A nanobody against a gammaproteobacterial DUF2750 domain-containing protein

The starting design was a 120-residue nanobody that sat against helices, strands and a loop of its target, a DUF2750 domain-containing protein from Gammaproteobacteria. All structures and binding effects here were computed rather than measured, and could be mistaken.

Target sequence: MTDSSVDPQANHDCFVREVRASGLVWGLQSDHGWAVCESVEYEETDVYVFWSTAEQAAIHCTDDWAGYTPASLKLDLFIDTWLAGMSEDGVLVGTNWDAELEGLEVEPSDLAEELLIDEYEEEDDDGPQDDDRDRP

Starting nanobody: QVQLQESGGGLVQAGGSLRLSCAASGSFIVIELAGWYRQAPGKQRELLASIDYDGDTNYADSVKDRFTISRDNAKNTVYLQINSLKPEDTAVYYCNSDIERAPGPLEDYWGQGTQVTVSS

The predicted pose of the binder on its target:
Amino acid sequence: MTDSSVDPQANHDCFVREVRASGLVWGLQSDHGWAVCESVEYEETDVYVFWSTAEQAAIHCTDDWAGYTPASLKLDLFIDTWLAGMSEDGVLVGTNWDAELEGLEVEPSDLAEELLIDEYEEEDDDGPQDDDRDRP
Amino acid sequence: QVQLQESGGGLVQAGGSLRLSCAASGSFIVIELAGWYRQAPGKQRELLASIDYDGDTNYADSVKDRFTISRDNAKNTVYLQINSLKPEDTAVYYCNSDIERAPGPLEDYWGQGTQVTVSS
Repeated sequence: MTDSSVDPQANHDCFVREVRASGLVWGLQSDHGWAVCESVEYEETDVYVFWSTAEQAAIHCTDDWAGYTPASLKLDLFIDTWLAGMSEDGVLVGTNWDAELEGLEVEPSDLAEELLIDEYEEEDDDGPQDDDRDRP
Repeated sequence: QVQLQESGGGLVQAGGSLRLSCAASGSFIVIELAGWYRQAPGKQRELLASIDYDGDTNYADSVKDRFTISRDNAKNTVYLQINSLKPEDTAVYYCNSDIERAPGPLEDYWGQGTQVTVSS
């Protein structure tokens, strides 16, 4: 059973929110690399799928991915190394895909921007919520 | 491709110190687990120290009071500080690291080794 009423955009928004809160990104890893599948939107394009919790990732350790194990990446490493490398390689990111492996395929650079918006300006240390989230 | 390059070896007097470095080359790489080994002539290669990505370390009992492993993730470099050197520390020192090129697989790499010679 998958709650197919779950909105892919809502799952993506949840990914961004929860990853920023925990500082961790979860994927599935084996000695052959990270879990990957082919894009449904683009020919000859790989999608690497990540989740905001270990539990969400773990439900996918079945079938073709039965030999994989949930593995975490620290958020700064994910942004600085994984997303940068994936952007260079022309691959896409799947964020919090559901139990049927359905969800958004996002550009790594766009995802990096989303994750960085609040990372340097979380709460803004002077206390008040302000509008300077996009200042350099 | 990813390569490991050791440096910092050489000839040193007993009681002296050296700092060995192991630099990993390549773009978008992460060193997950790294270790320093040594092999003296006629002996088996032995693990001296290891350090994981989070900085957690382990040491062989034979060296834990004299050797310190550390890492600089920004430079993709792992260090071994070797103090109070004795002639029996004379060996070729090797680094070994499990490295992944994101999003590629985690692979095991060895350096070519650096000679440490301790004179009495």

Numbering runs sequentially along each chain, not by an antibody scheme. In the binder's CDR1, Phe28 lay across the target's helical Ala84, Gly85 and Glu88, and Val30 met target Leu77 and Trp82. In CDR2, Tyr53 rested on target Leu77, and Asp54 formed a salt bridge with target Lys74. CDR3, from Glu100 to Pro105, covered target His32, Trp34, Tyr48, Trp82, Met86 and Asp89. Each trial made swaps in the parent sequence, meaning the best design up to that point.

Trial 1 put tyrosine in place of Phe28, which lay on target Ala84, Gly85 and Glu88, and leucine in place of Ile29, which grazed target Thr81. Predicted engagement with the target faded. The variant had no reliable pose, so its contacts could not explain why such conservative swaps lost ground.

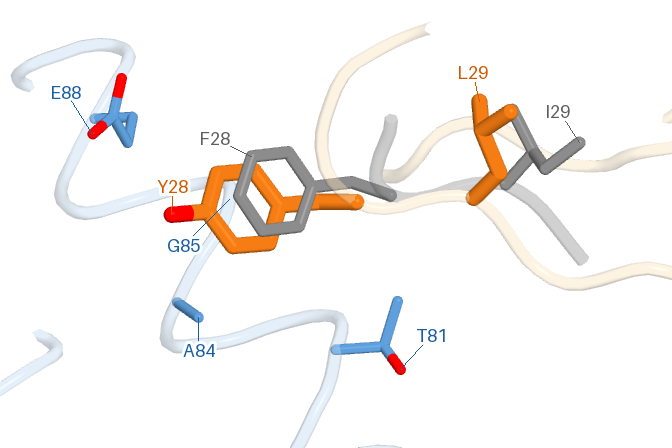
Binder Phe28 to tyrosine and Ile29 to leucine, with old side chains gray, new ones orange, and target Thr81, Ala84, Gly85 and Glu88 blue. Here and below, any dashes link polar atoms that lie close in one sampled model; the text counts only contacts that most of the models share.

Trial 2 put leucine in place of both Pro103, which nestled against target Tyr48, Trp82 and Met86, and Pro105, which leaned on target His32. The swaps were predicted to weaken binding, and the new contacts were uncertain. Leucine is hydrophobic but lacks proline's backbone restraint, so CDR3 may have loosened.

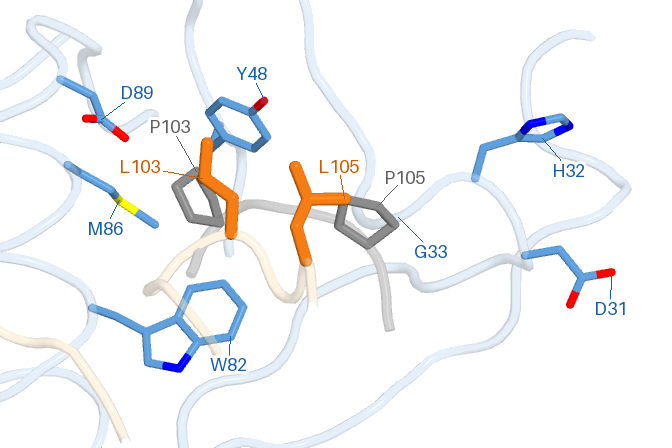
Leucines at binder positions 103 and 105, with target His32, Tyr48, Trp82 and Met86.

Trial 3 tried isoleucine in place of Val30, which met target Leu77 and Trp82, and serine in place of Arg101, the salt-bridge partner of target Asp89. The variant was expected to associate less readily than the parent sequence, and its placement was doubtful. Serine cannot supply arginine's charge, though crowding by isoleucine was also possible.

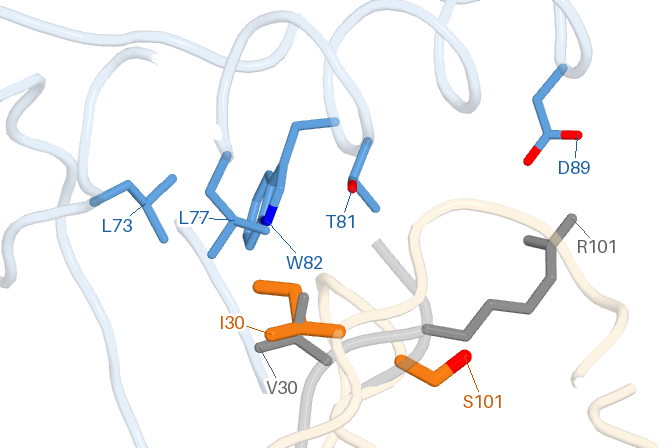
Isoleucine at binder position 30 and serine at 101, with target Leu77, Trp82 and Asp89.

Trial 4 placed lysine at Arg101, opposite target Asp89, and tyrosine in place of Pro103, which touched target Tyr48, Trp82 and Met86. This binder underperformed the parent sequence in predicted binding, with no dependable pose. Lysine kept the positive charge, so the cost may have come from its shorter reach or from tyrosine's bulk.

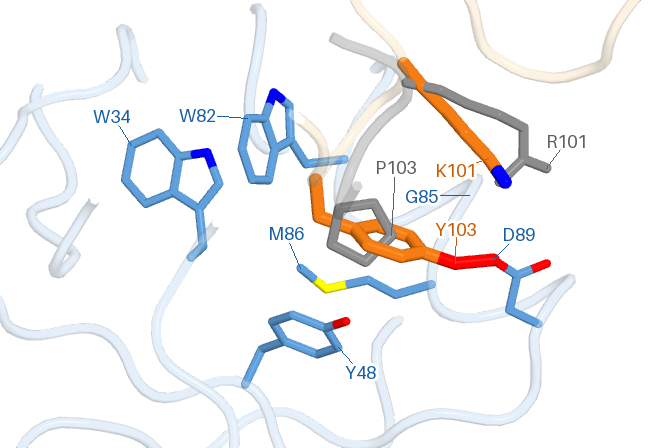
Lysine at binder position 101 and tyrosine at 103, with target Tyr48, Trp82, Met86 and Asp89.

Trial 5 put threonine in place of Phe28, over target Ala84, Gly85 and Glu88, and tyrosine in place of Arg101, paired with target Asp89. Computed binding went down. The interface was left unresolved, but losing either a broad ring or a complementary charge could have hurt.

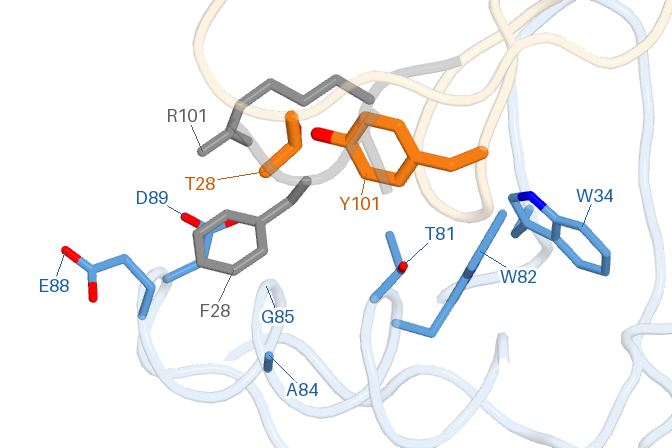
Threonine at binder position 28 and tyrosine at 101, laid onto the earlier pose beside target Ala84, Gly85, Glu88 and Asp89.

Trial 6 introduced tryptophan in place of Tyr53, which rested on target Leu77, and leucine in place of Pro103, against target Tyr48, Trp82 and Met86. The variant was dropped as a poorer predicted binder. It could not be placed securely, though another loss involving Pro103 suggested that its compact ring suited that hydrophobic patch.

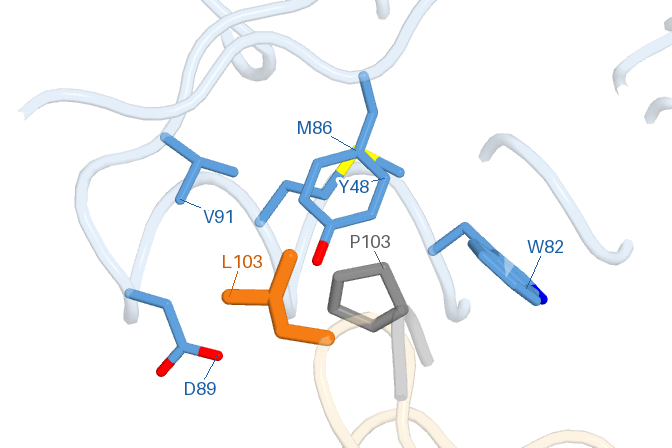
Leucine at binder position 103, with target Tyr48, Trp82 and Met86.

Trial 7 used leucine in place of Ile29, which brushed target Thr81, and tyrosine in place of Leu106, which had no consistent partner. Modelled engagement weakened. No trustworthy pose emerged, and the sparse original contacts offered no explanation.

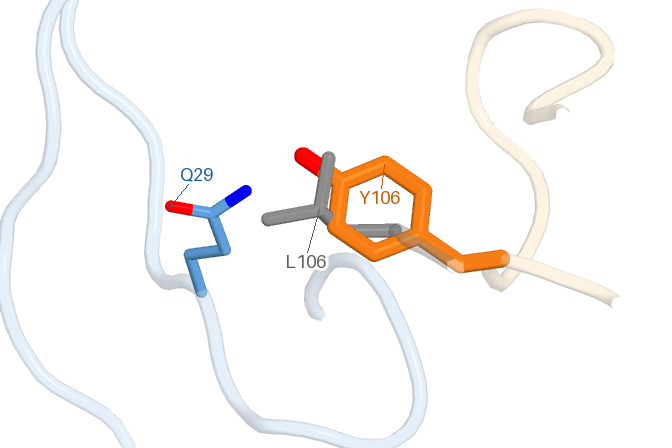
Tyrosine at binder position 106, with target Gln29.

Trial 8 put phenylalanine in place of Glu100, which hydrogen-bonded to target Trp34 and lay against Trp82, and leucine in place of Pro103, on target Tyr48, Trp82 and Met86. The calculations predicted weaker binding, leaving the starting design as the parent sequence. The geometry was uncertain, but phenylalanine's side chain cannot replace that hydrogen bond, and losing the proline may have added to the cost.

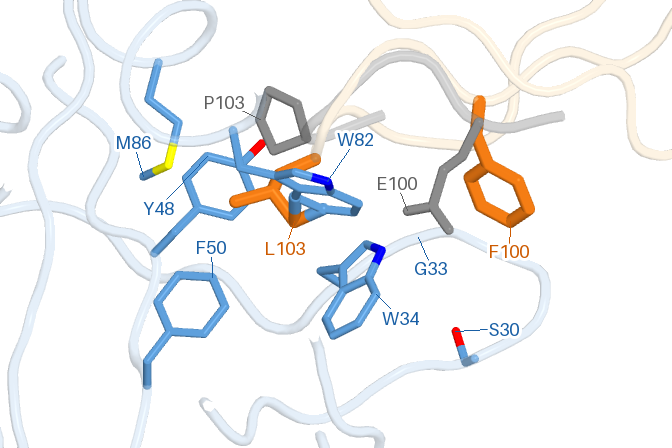
Phenylalanine at binder position 100 and leucine at 103, with target Trp34, Tyr48, Trp82 and Met86.

Trial 9 put tyrosine in place of Phe28, on target Ala84, Gly85 and Glu88, and proline in place of Ala102, on target Trp82. The variant was expected to associate far more readily and became the parent sequence.

Binder Tyr28 kept the old contacts and added target Thr81, while Pro102 stayed on target Trp82. Nearby, binder Pro103 gained a backbone-to-backbone hydrogen bond with target Trp34, and binder Pro105 reached target Gly33, although binder Tyr53 eased away from target Leu77. Consecutive prolines may have held CDR3 in a shape that fitted the target's loop. The swaps came together, however, so neither could take sole credit.

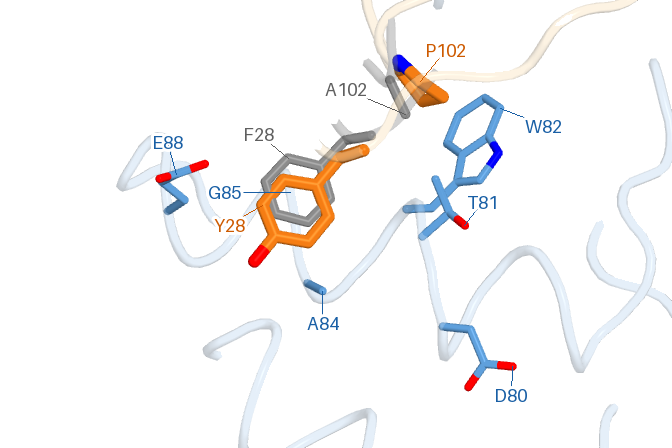
Tyrosine at binder position 28 and proline at 102, with target Thr81, Trp82, Ala84, Gly85 and Glu88.

Trial 10 tried valine in place of Glu100, which engaged target Trp34 and Trp82, and alanine in place of Pro102, also on target Trp82. This binder fell far short of the parent sequence in predicted binding and had no settled pose. Valine removed a hydrogen-bond acceptor and alanine freed the backbone, either of which might have disturbed the fit around the tryptophans.

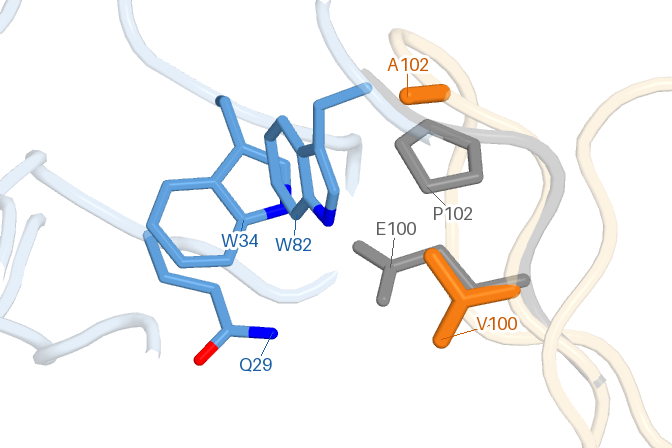
Valine at binder position 100 and alanine at 102, laid onto the earlier pose beside target Gln29, Trp34 and Trp82.

Trial 11 put glutamine in place of Glu100, the hydrogen-bond partner of target Trp34, again with alanine in place of Pro102 on target Trp82. Computed binding went down sharply, and the contacts could not be assigned. Glutamine retains glutamate's size and can still hydrogen-bond, which pointed toward the missing proline, the missing charge, or both.

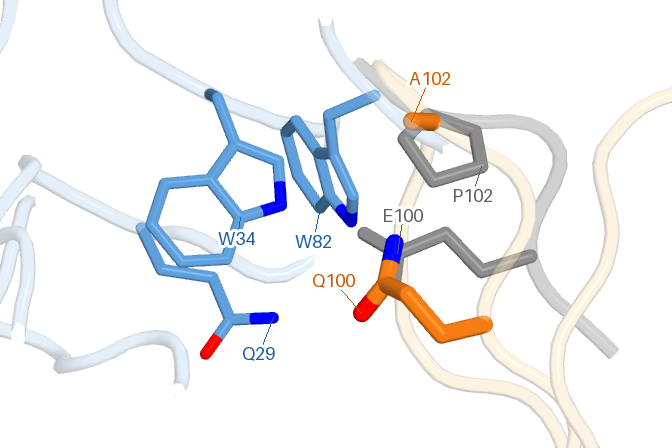
Glutamine at binder position 100 and alanine at 102, with target Gln29, Trp34 and Trp82.

Trial 12 introduced methionine in place of Tyr53, now only skimming target Leu77, and arginine in place of Pro102, against target Trp82. The variant was discarded, with far worse predicted binding. Its orientation was unclear, but a long, charged side chain seemed a poor substitute for a small rigid ring against tryptophan.

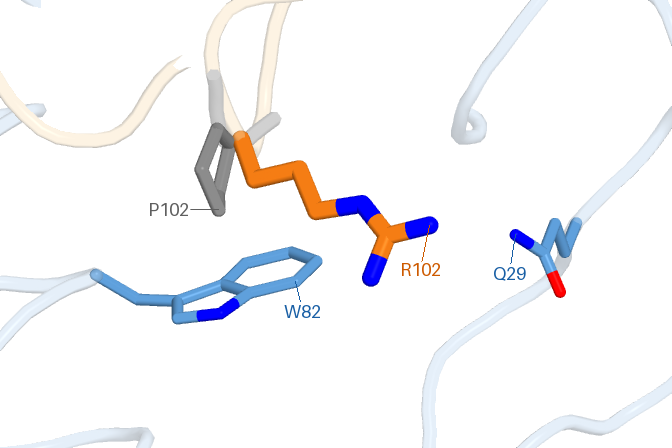
Arginine at binder position 102, with target Gln29 and Trp82.

Trial 13 put lysine in place of Tyr28, which covered target Thr81, Ala84, Gly85 and Glu88, and valine in place of Ile29, which grazed target Thr81. Predicted engagement faded greatly, leaving no credible pose. Any attraction between lysine and target Glu88 apparently failed to offset the lost ring or the trimmed neighbour.

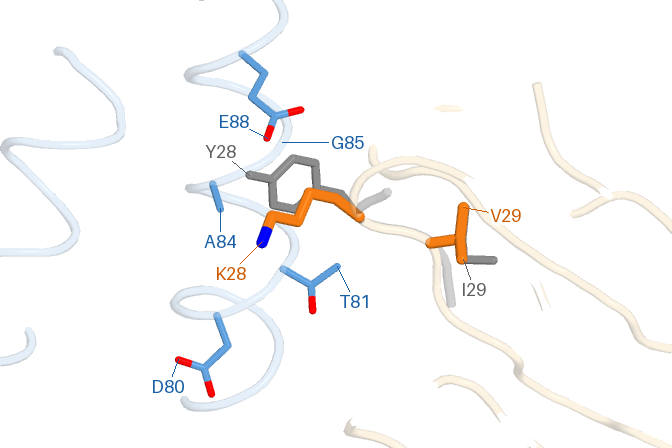
Lysine at binder position 28 and valine at 29, with target Thr81, Ala84, Gly85 and Glu88.

Trial 14 used arginine in place of Tyr28, on the same helical patch, and glycine in place of Val30, by then in only light contact with target Leu77 and Thr81. The swaps were predicted to weaken binding severely. The new contacts were uncertain, but positive charge may again have been no substitute for an aromatic face, and glycine could have loosened CDR1.

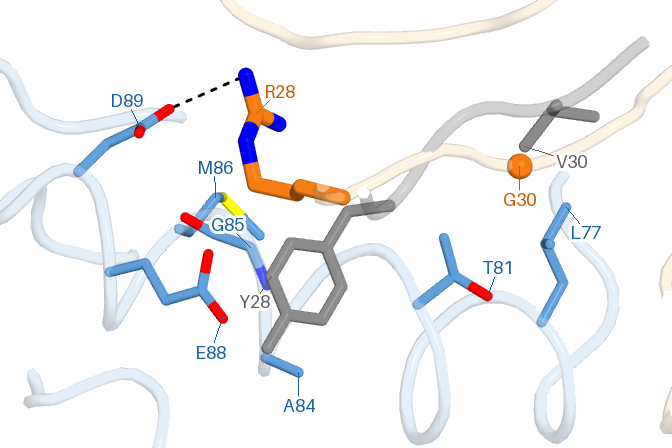
Arginine at binder position 28 and glycine at 30, with target Leu77, Thr81, Ala84, Gly85 and Glu88.

Trial 15 put asparagine in place of Tyr28, over the target helix around Gly85, and alanine in place of Pro102, on target Trp82. The variant was expected to associate far less readily and could not be positioned reliably. Both swaps from trial 9 were gone, so their contributions remained entangled.

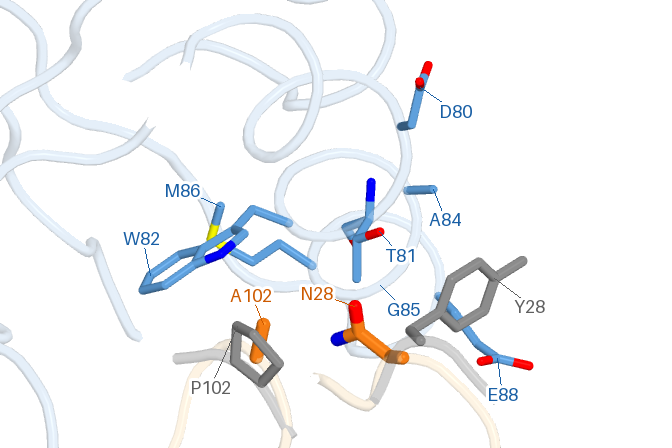
Asparagine at binder position 28 and alanine at 102, laid onto the earlier pose beside target Thr81, Trp82, Gly85 and Glu88.

Trial 16 tried leucine in place of Ile29, which brushed target Thr81, and methionine in place of Tyr53, which skimmed target Leu77. This binder outperformed the parent sequence in predicted binding and replaced it. The new side chains made the same glancing contacts, which did not explain the gain. Both swaps had appeared in losing variants, suggesting that those losses owed more to the accompanying swaps or the sequence background.

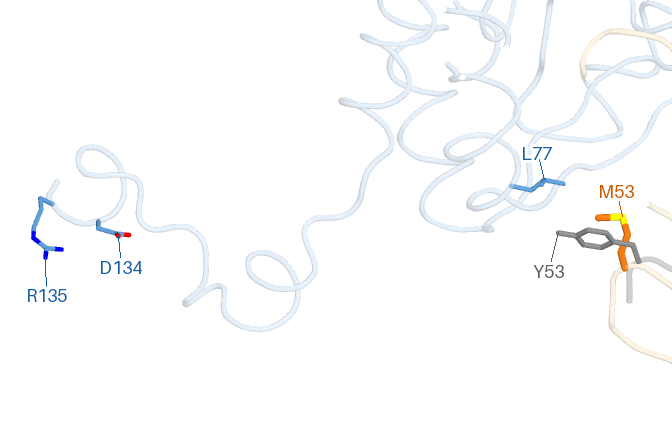
Methionine at binder position 53, with target Leu77, Asp134 and Arg135.

Trial 17 put threonine in place of Gly104, which lightly met target Gly33 and Trp34, and alanine in place of Pro105, which rested on target His32 and Gly33. Computed binding went down steeply, and the parent sequence stood. Binder Thr104 kept the faint contacts, while Ala105 held target His32 but no longer pressed on Gly33. Glycine followed by proline may have allowed a turn that the replacements adopted less easily.

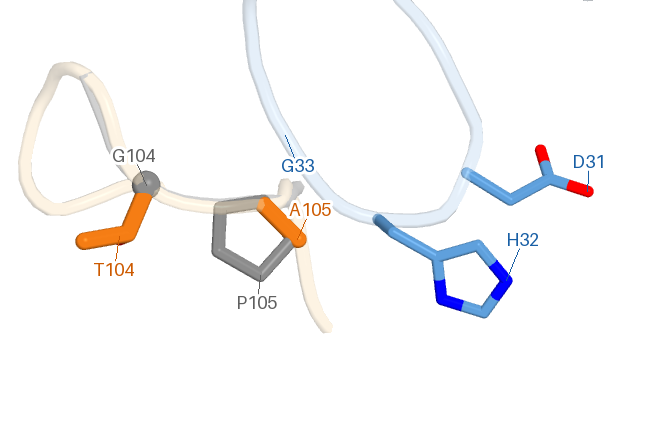
Threonine at binder position 104 and alanine at 105, with target Asp31, His32 and Gly33.

The best design was that of trial 16, carrying Tyr28, Leu29, Met53 and Pro102. It was predicted to bind far better than the start, and its interface was modelled with confidence.

Final nanobody: QVQLQESGGGLVQAGGSLRLSCAASGSYLVIELAGWYRQAPGKQRELLASIDMDGDTNYADSVKDRFTISRDNAKNTVYLQINSLKPEDTAVYYCNSDIERPPGPLEDYWGQGTQVTVSS

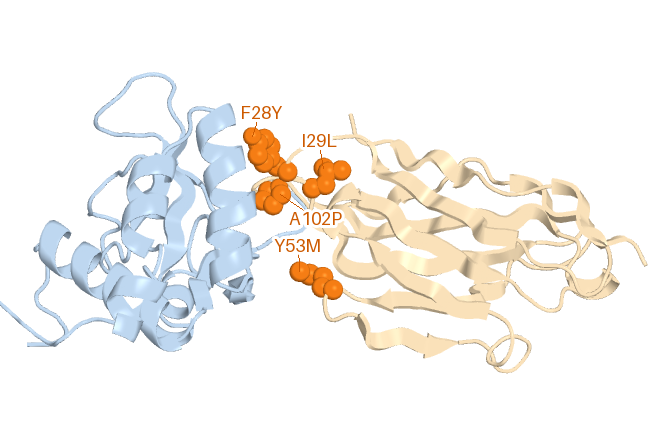
The whole final complex, with the target pale blue, the binder pale orange and the side chains that differ from the start as orange spheres.

For this target, the predictions favored a proline-rich CDR3 laid across an aromatic patch and the adjoining loop. Binder Pro102 sat on target Trp82, while binder Pro103 fitted against target Trp34, Tyr48, Trp82 and Met86 and hydrogen-bonded to the Trp34 backbone. Binder Gly104 and Pro105 then carried the chain past target His32 and Gly33. Complementary polar groups surrounded this core: binder Glu100 hydrogen-bonded to target Trp34, and binder Arg101 formed salt bridges with target Glu88 and Asp89 and a hydrogen bond to the Gly85 backbone. Binder Asp54 paired with target Lys74, though it was never varied.

In CDR1, the predictions favored an aromatic ring at position 28, probably because the target's small Ala84 and Gly85 leave a flat helical surface, and valine at position 30 against target Leu77. Leucine at binder position 29 and methionine at 53 helped as a pair, despite little contact. Since every swap was tested with another, the cautions are inferences: the predictions argued against small polar or positively charged residues at binder position 28, against replacing Glu100 or Arg101, and against disturbing the prolines and glycine from 102 to 105.